Shaping a minibinder for a DUF86 domain-containing protein

The binder covers a largely helical surface of a DUF86 domain-containing protein from Sedimentisphaera salicampi, where nonpolar side chains lie among polar and charged ones. All structures and binding effects described here are computed rather than measured.

Target sequence: MKPIQPDDVSRSKAAVLQRCLKRIKEEYKADPSFESFTHLDAMTLNLERACQAAIDLANHTVSKSKLGVPNSSAEAFKLLADSGIIDKPMAQELAAMSGFRNIAVHQYQRIQNEVLKAIVENKLEIFENLCRKLGIDIYSPE

Starting binder, 81 residues on three helices: MSLAERAEAALERVRRLRAERPHSAEEVRAEIRRKRRELDAVEARGPGSPEFKDAPVLFFVAVVELDVMEKEARERERRAQ

This is the structural model for those sequences.
């Protein structure tokens, strides 16, 4: 597989991701115990925005590289994996995280906080890895 | 059951596992591998199967808690050395 060459659309979406990750990390640092609704709301909002930017990047890459016509965000990530741009575990995790945001807007607050904490503490680098696989380095300071 | 209810049940199963007894880090990693094999099997059956669209989220909810459990197990093992 040839390296993907980013364009202005890809860079714009990666910049959204970088901004979201920076904000999530700032809010986590301010409230690592997940006790403030203000900080929790900010982390949740920015995670949702990061997931949407990742979906937009995947759809853009699939369209630009003519890898197929996805019918869902999960299928967009699968097409990237089938083409060798990302690996299968990465596609599965991106699809899963994107699907999780649909649960997060529903009235299961206990699930939301536990899973949000695990994502913020352990899973944010997947967005940086996605961008790198698409030829874009983003920096998200600790 | 709704997807959210199934996700809650999946999380509750991991919580019950965690509460039973301490597990070694390797025991938790084995459980994660088993969950991934289950997801792989669902995905191999394809989008025609009734569980296809929801399986990644259910896998993810379980695995994020198992990852926490595995980290805790590693920390316990480090302290015991």
């Amino acid at each position: 597989m040839k390296p993907i060459q980013p364009d202005d659309v890809s860079r714009s979406k990666a910049a959204v991701l970088q901004r979201c990750l920076k904000r999530i990390k700032e809010e986590y640092k301010a409230d690592p115990s997940f006790e403030s609704f203000t900080h929790l709301d900010a982390m949740t909002l920015n995670l949702e925005r990061a997931c949407q930017a990742a979906i937009d990047l995947a759809n853009h890459t699939v369209s630009k590289s003519k890898l197929g016509v996805p019918n869902s965000s999960a299928e967009a990530f699968k097409l990237l994996a089938d083409s060798g741009i990302i690996d299968k575990p990465m596609a599965q995790e991106l699809a899963a995280m994107s699907g999780f945001r649909n649960i997060a807007v529903h009235q299961y607050q206990r699930i939301q906080n536990e899973v949000l904490k695990a994502i913020v503490e352990n899973k944010l680098e997947i967005f940086e890895n996605l961008c790198r696989k698409l030829g874009i380095d983003i920096y998200s300071p600790e | 059951m709704s997807l959210a209810e199934r996700a809650e049940a999946a999380l509750e199963r991991v919580r019950r596992l965690r509460a039973e007894r301490p597990h070694s880090a390797e025991e938790v990693r084995a459980e994660i591998r088993r969950k991934r094999r289950e997801l792989d099997a669902v995905e191999a059956r394809g989008p025609g199967s009734p569980e296809f669209k929801d399986a990644p989220v259910l896998f993810f909810v379980a695995v994020v808690e198992l990852d926490v459990m595995e980290k805790e197990a590693r920390e316990r093992e480090r302290r015991a050395q």

Each round mutates the binder and compares it with the working design, the best so far.

Round 1 combines R15Q and F60V, and predicted binding is far weaker. R15, on helix 1, had formed a salt bridge with target E114, while F60, on helix 3, lay against target E93, A96, M97 and I119. The variant cannot be placed reliably. Losing either the charge or the large ring could be responsible.

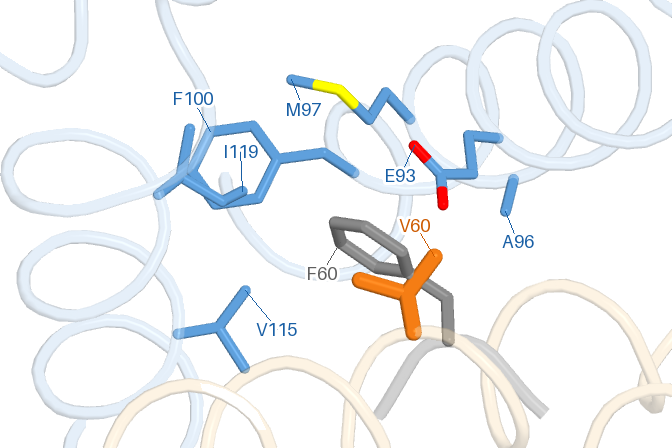
F60V beside target A96, M97 and I119, with the old side chain gray, the new one orange and target residues blue. Each close-up shows one of several predicted models, with close polar atoms joined by dashes; the text counts only contacts that most of the models share.

Round 2 tries L39F and K71Q, and the modelled interface deteriorates sharply. L39, on helix 2, had rested against target Q92, and K71, on helix 3, had hydrogen-bonded to target N122. Phenylalanine adds bulk and glutamine removes charge, but the uncertain pose leaves their effects unresolved.

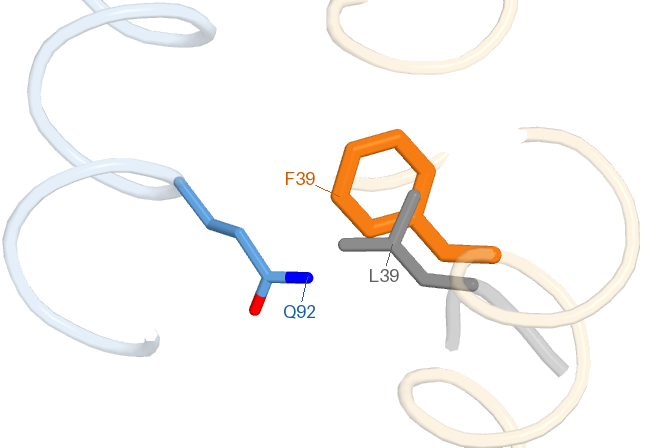
L39F beside target Q92.

Round 3 makes A4V, leaving predicted affinity essentially unchanged. This helix 1 position trades contact with target Y108 for target I103, and binder E8 loses its salt bridge to target R110. The larger side chain seems tolerated, but alanine stays.

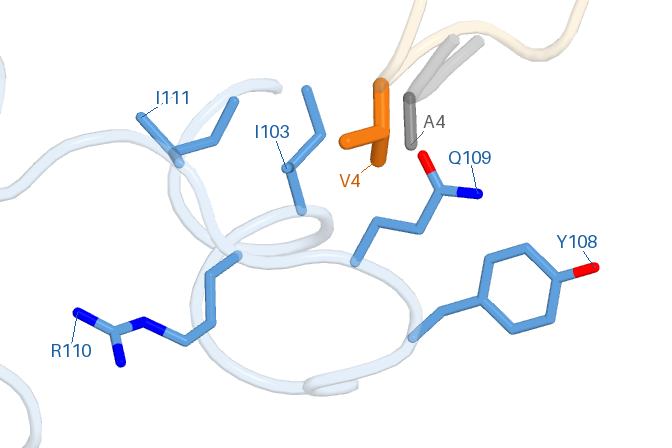
A4V near target I103, Y108 and R110.

With E12D and V68W in round 4, predicted affinity decreases. Binder E12 had only grazed target R110, and V68 had grazed target A118. No dependable pose emerges. Tryptophan may crowd the target helix, although the shortened acid could also contribute.

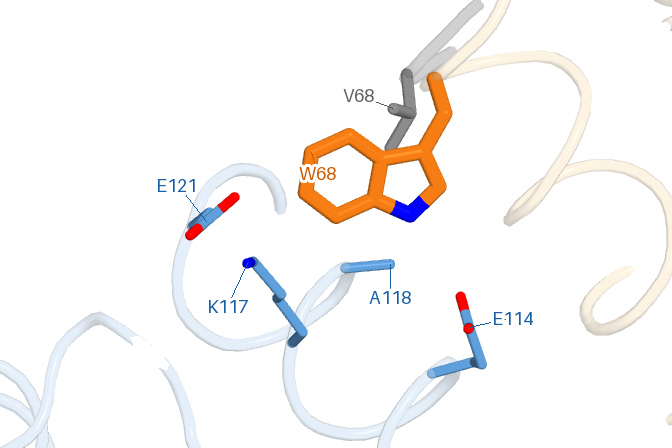
V68W near target E114, K117, A118 and E121.

Round 5 pairs A4V with L11P, and the variant is predicted to bind much more weakly. Binder A4 had touched target Y108, with L11 just reaching target I111 and E114; now the placement is uncertain. Since A4V alone was neutral, suspicion falls on proline, which lacks a backbone NH and probably disrupts helix 1.

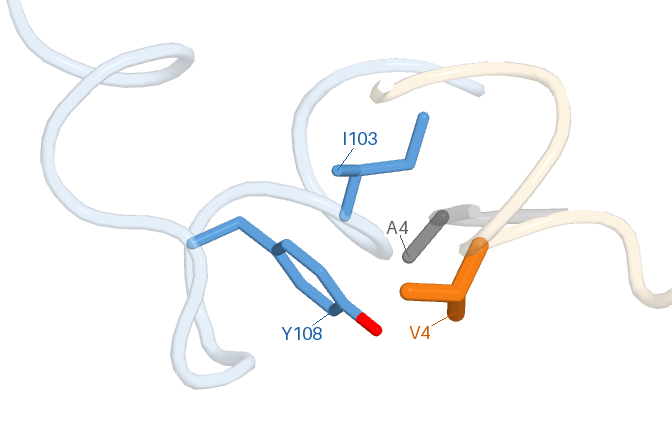
A4V, laid onto the earlier pose, near target I103 and Y108.

Round 6 introduces R36H and P56Q, and the modelled interface improves. On helix 2, R36 had offered a hydrogen bond to target Q92. Histidine fits against target P89, Q92 and E93 and hydrogen-bonds to the latter two. On helix 3, Q56 only brushes target A96, where proline had packed, but binder F59 gains contact with target Q92 and A96. The compact polar ring plausibly helps, though neither mutation is tested alone. Both enter the working design.

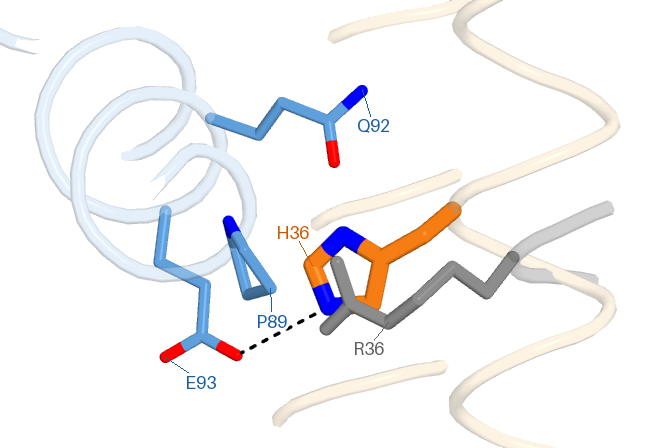
R36H with target P89, Q92 and E93.

In round 7, K35A and D67S make predicted binding weaker. Binder position 35 has no lasting target contact in either form. On helix 3, S67 replaces a salt bridge to target K123 with a hydrogen bond and removes a negative charge near target E93. The binder shifts, and its A4 and L11 lose contact with target Y108 and I111, respectively. Either mutation could drive the movement.

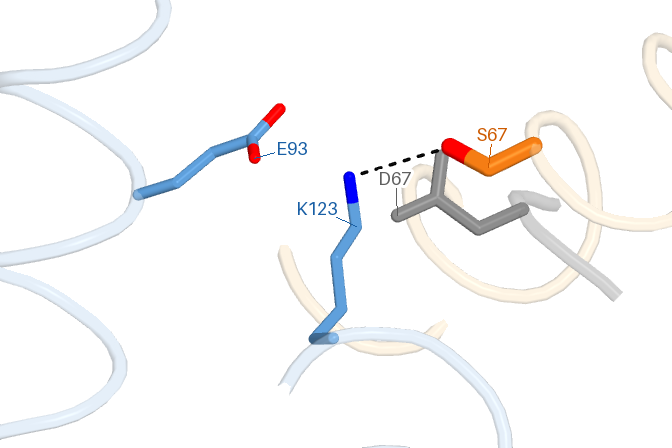
D67S with target E93 and K123.

Round 8 brings E8R and F60D, and predicted affinity decreases steeply. Binder E8 had lightly touched target R110 and I111, whereas F60 had nestled among target A96, M97, F100, V115 and I119. The pose is no longer trustworthy. Burying aspartate in that nonpolar patch is probably costly, though arginine near target R110 may also be unfavorable.

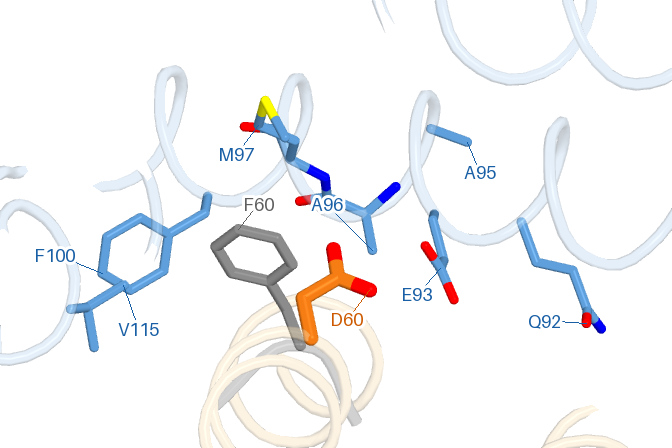
F60D, laid onto the earlier pose, near target A96, M97, F100 and V115.

Round 9 tests Q56H and F59M, and the modelled interface deteriorates. Binder H56 sits more closely against target A95 and A96, but M59 gives up the ring's contacts with target Q92, E93 and A96. Binder H36 also loosens against target Q92. A flexible methionine may be a poor substitute for a broad, flat ring.

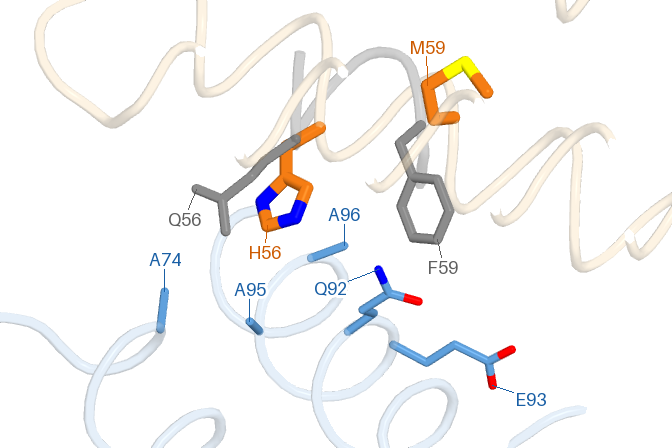
Q56H and F59M near target Q92, E93, A95 and A96.

Round 10 joins P50R to D67S, and predicted affinity increases. Binder position 50, on helix 3, has no steady contact before or after. S67 again hydrogen-bonds to target K123 and removes the charge near target E93, while binder K71 loses its bond to target N122. Because D67S also appeared in round 7, its partner mutation seems to matter, in a way the contacts do not explain. Both mutations are kept.

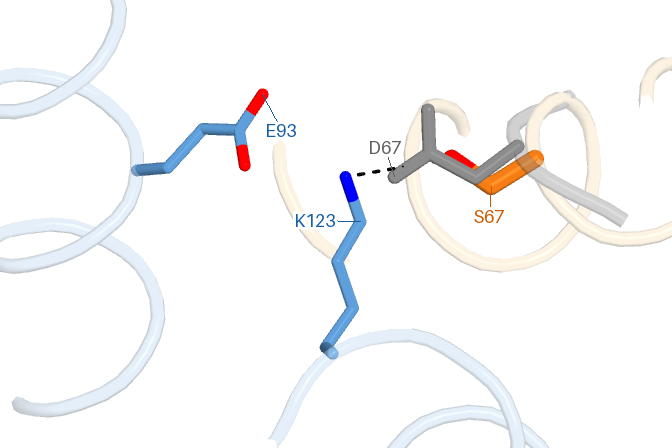
D67S beside target E93 and K123.

After Q56R and F59Q in round 11, predicted binding is much weaker. Binder R56 adds target A95 to the existing contact with A96, but Q59 no longer holds against target Q92, E93 or A96. Binder F60 and V61 also lose target F100. Together with round 9, this suggests that F59 matters, although position 56 changes both times.

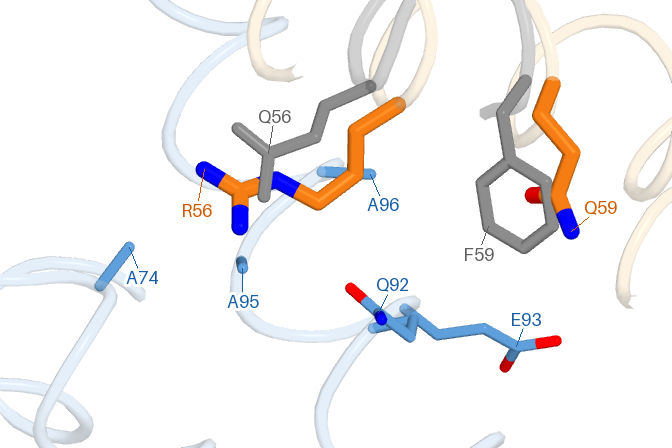
Q56R and F59Q near target Q92, E93, A95 and A96.

Round 12 makes L39A alone, and the modelled interface deteriorates greatly. Alanine scarcely reaches target Q92, and the binder moves, breaking the bond from its H36 to target Q92 and the salt bridge from its R15 to target E114. Leucine's bulk apparently supports contacts well beyond its own.

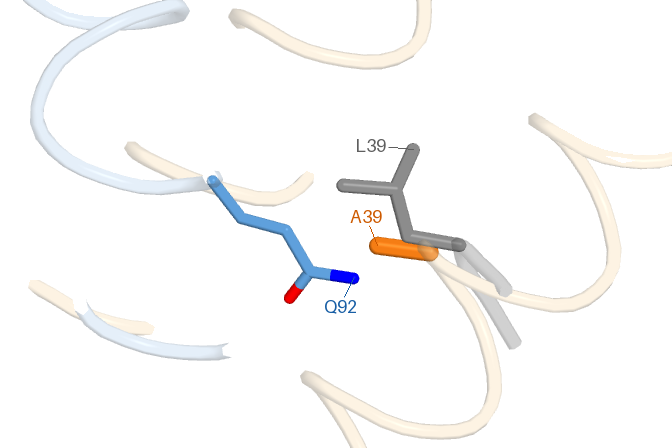
L39A beside target Q92.

Round 13 combines L39V and K71E, and the variant is predicted to bind far more weakly. Binder L39 had pressed against target Q92, with K71 at the fringe of target E121 and N122. No reliable arrangement is found. Valine may be too short, and the new glutamate may repel target E121.

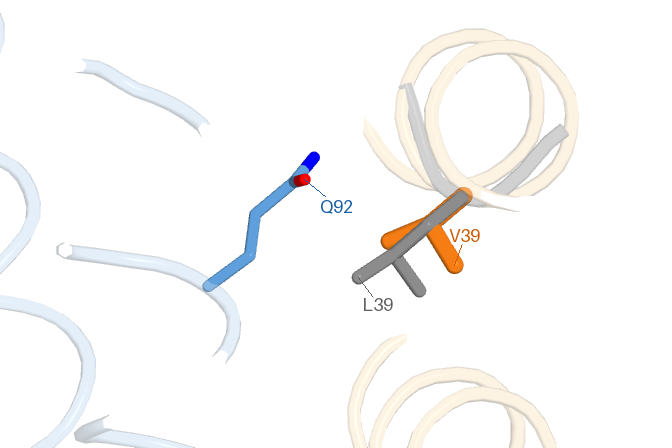
L39V beside target Q92.

With E65M in round 14, predicted binding is stronger. The glutamate on helix 3 had no steady contact, whereas methionine lies against target E114. An uncharged side chain can probably cover that residue's carbon stem without repelling its acid group. Although binder V57 loses contact with target F100, M65 joins the working design.

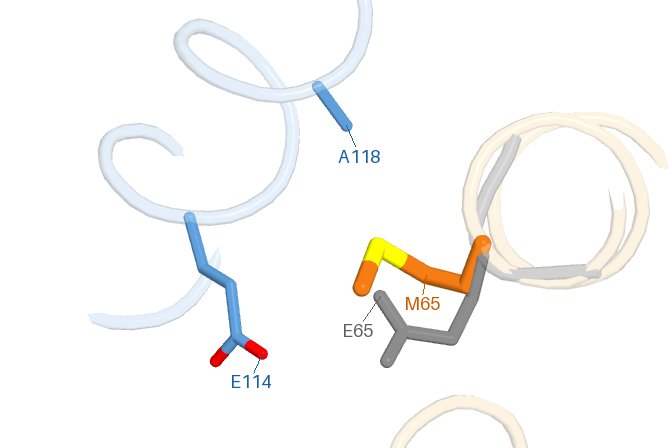
E65M with target E114 and A118.

Round 15 tries L3V, and predicted affinity holds about level. Leucine on helix 1 had skimmed target I103 and Y108, and valine skims only Y108. So little contact appears to leave little at stake, and leucine is retained.

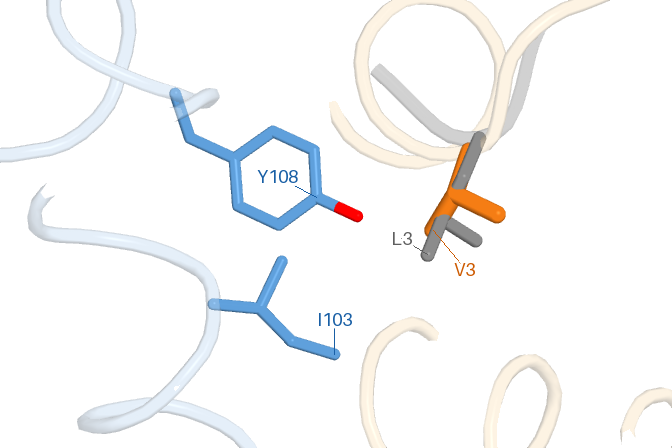
L3V near target I103 and Y108.

Round 16 makes D40L, and predicted affinity decreases sharply. Aspartate on helix 2 had formed a salt bridge with target K88 and a hydrogen bond with target Q92. Leucine can make neither and meets target K78 in a shifted pose, where binder R29 displaces H36 from target P89, Q92 and E93. The aspartate's polar bonds probably fix this helix in position.

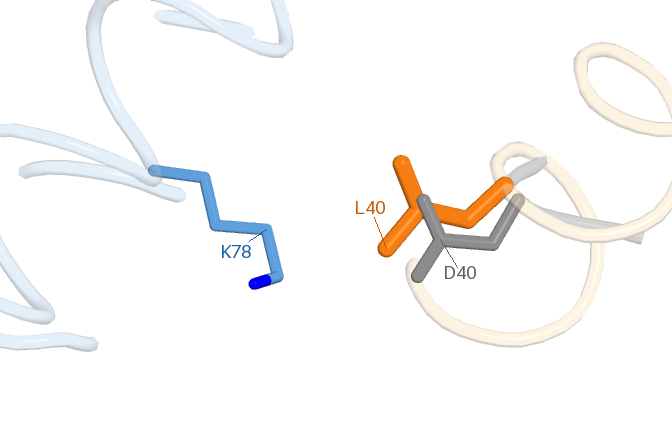
D40L near target K78, with the old binder laid onto the new pose.

Round 17 introduces L11E and S67R, and predicted binding is weaker. Binder E11 still touches target I111 but brings negative charge close to target E114. R67 gains a salt bridge to target E93, yet places positive charge beside target K123, serine's former partner. Repulsion at either site may outweigh the new attraction.

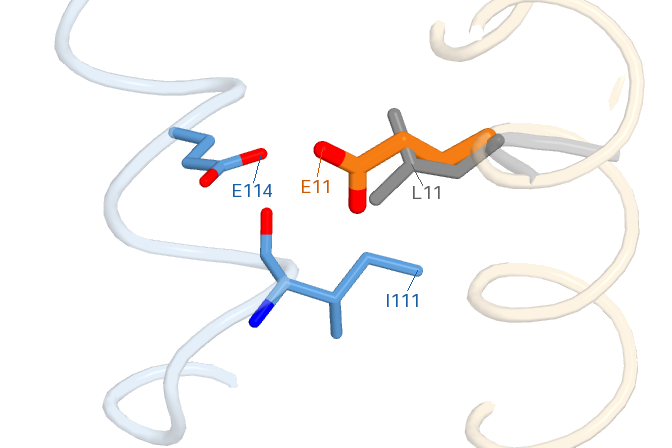
L11E with target I111 and E114.

The best design comes from round 14 and carries R36H, P50R, Q at position 56 from P56Q, E65M and D67S. Its interface is confidently modelled, and it is predicted to bind far more tightly than the starting binder.

Final sequence: MSLAERAEAALERVRRLRAERPHSAEEVRAEIRRKHRELDAVEARGPGSREFKDAQVLFFVAVVMLSVMEKEARERERRAQ

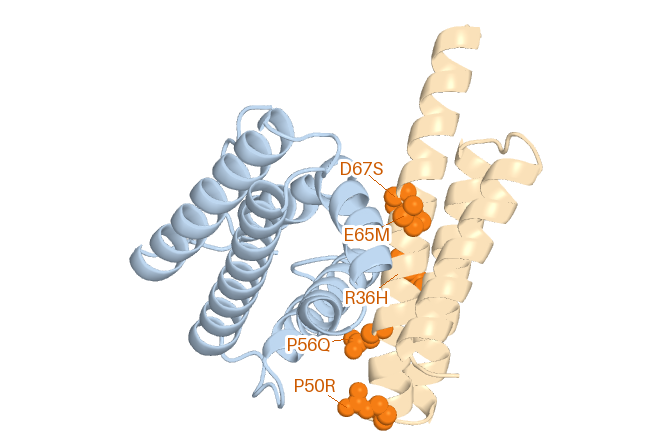
The final complex, with the target pale blue, the binder pale orange and side chains that differ from the start as orange spheres.

The predictions favor a nonpolar center on binder helix 3. F60 covers target A96, M97, F100 and I119, flanked by binder valines 57, 61, 64 and 68, while F59 spreads across target Q92, E93 and A96. On helix 2, they favor leucine at 39 against target Q92, aspartate at 40 for target K88 and Q92, and histidine at 36 for target P89, Q92 and E93. Around target E114, the preferred arrangement has uncharged binder L11 and M65 alongside a salt bridge from R15. Serine at binder position 67 can bond to target K123, though its value seems to depend on accompanying mutations.

The clearest changes to avoid are shrinking binder L39 and replacing D40 with a nonpolar residue. Paired mutations also argue against losing either phenylalanine, putting proline within helix 1, adding great bulk at binder position 68, or placing like charges beside target E114 and K123.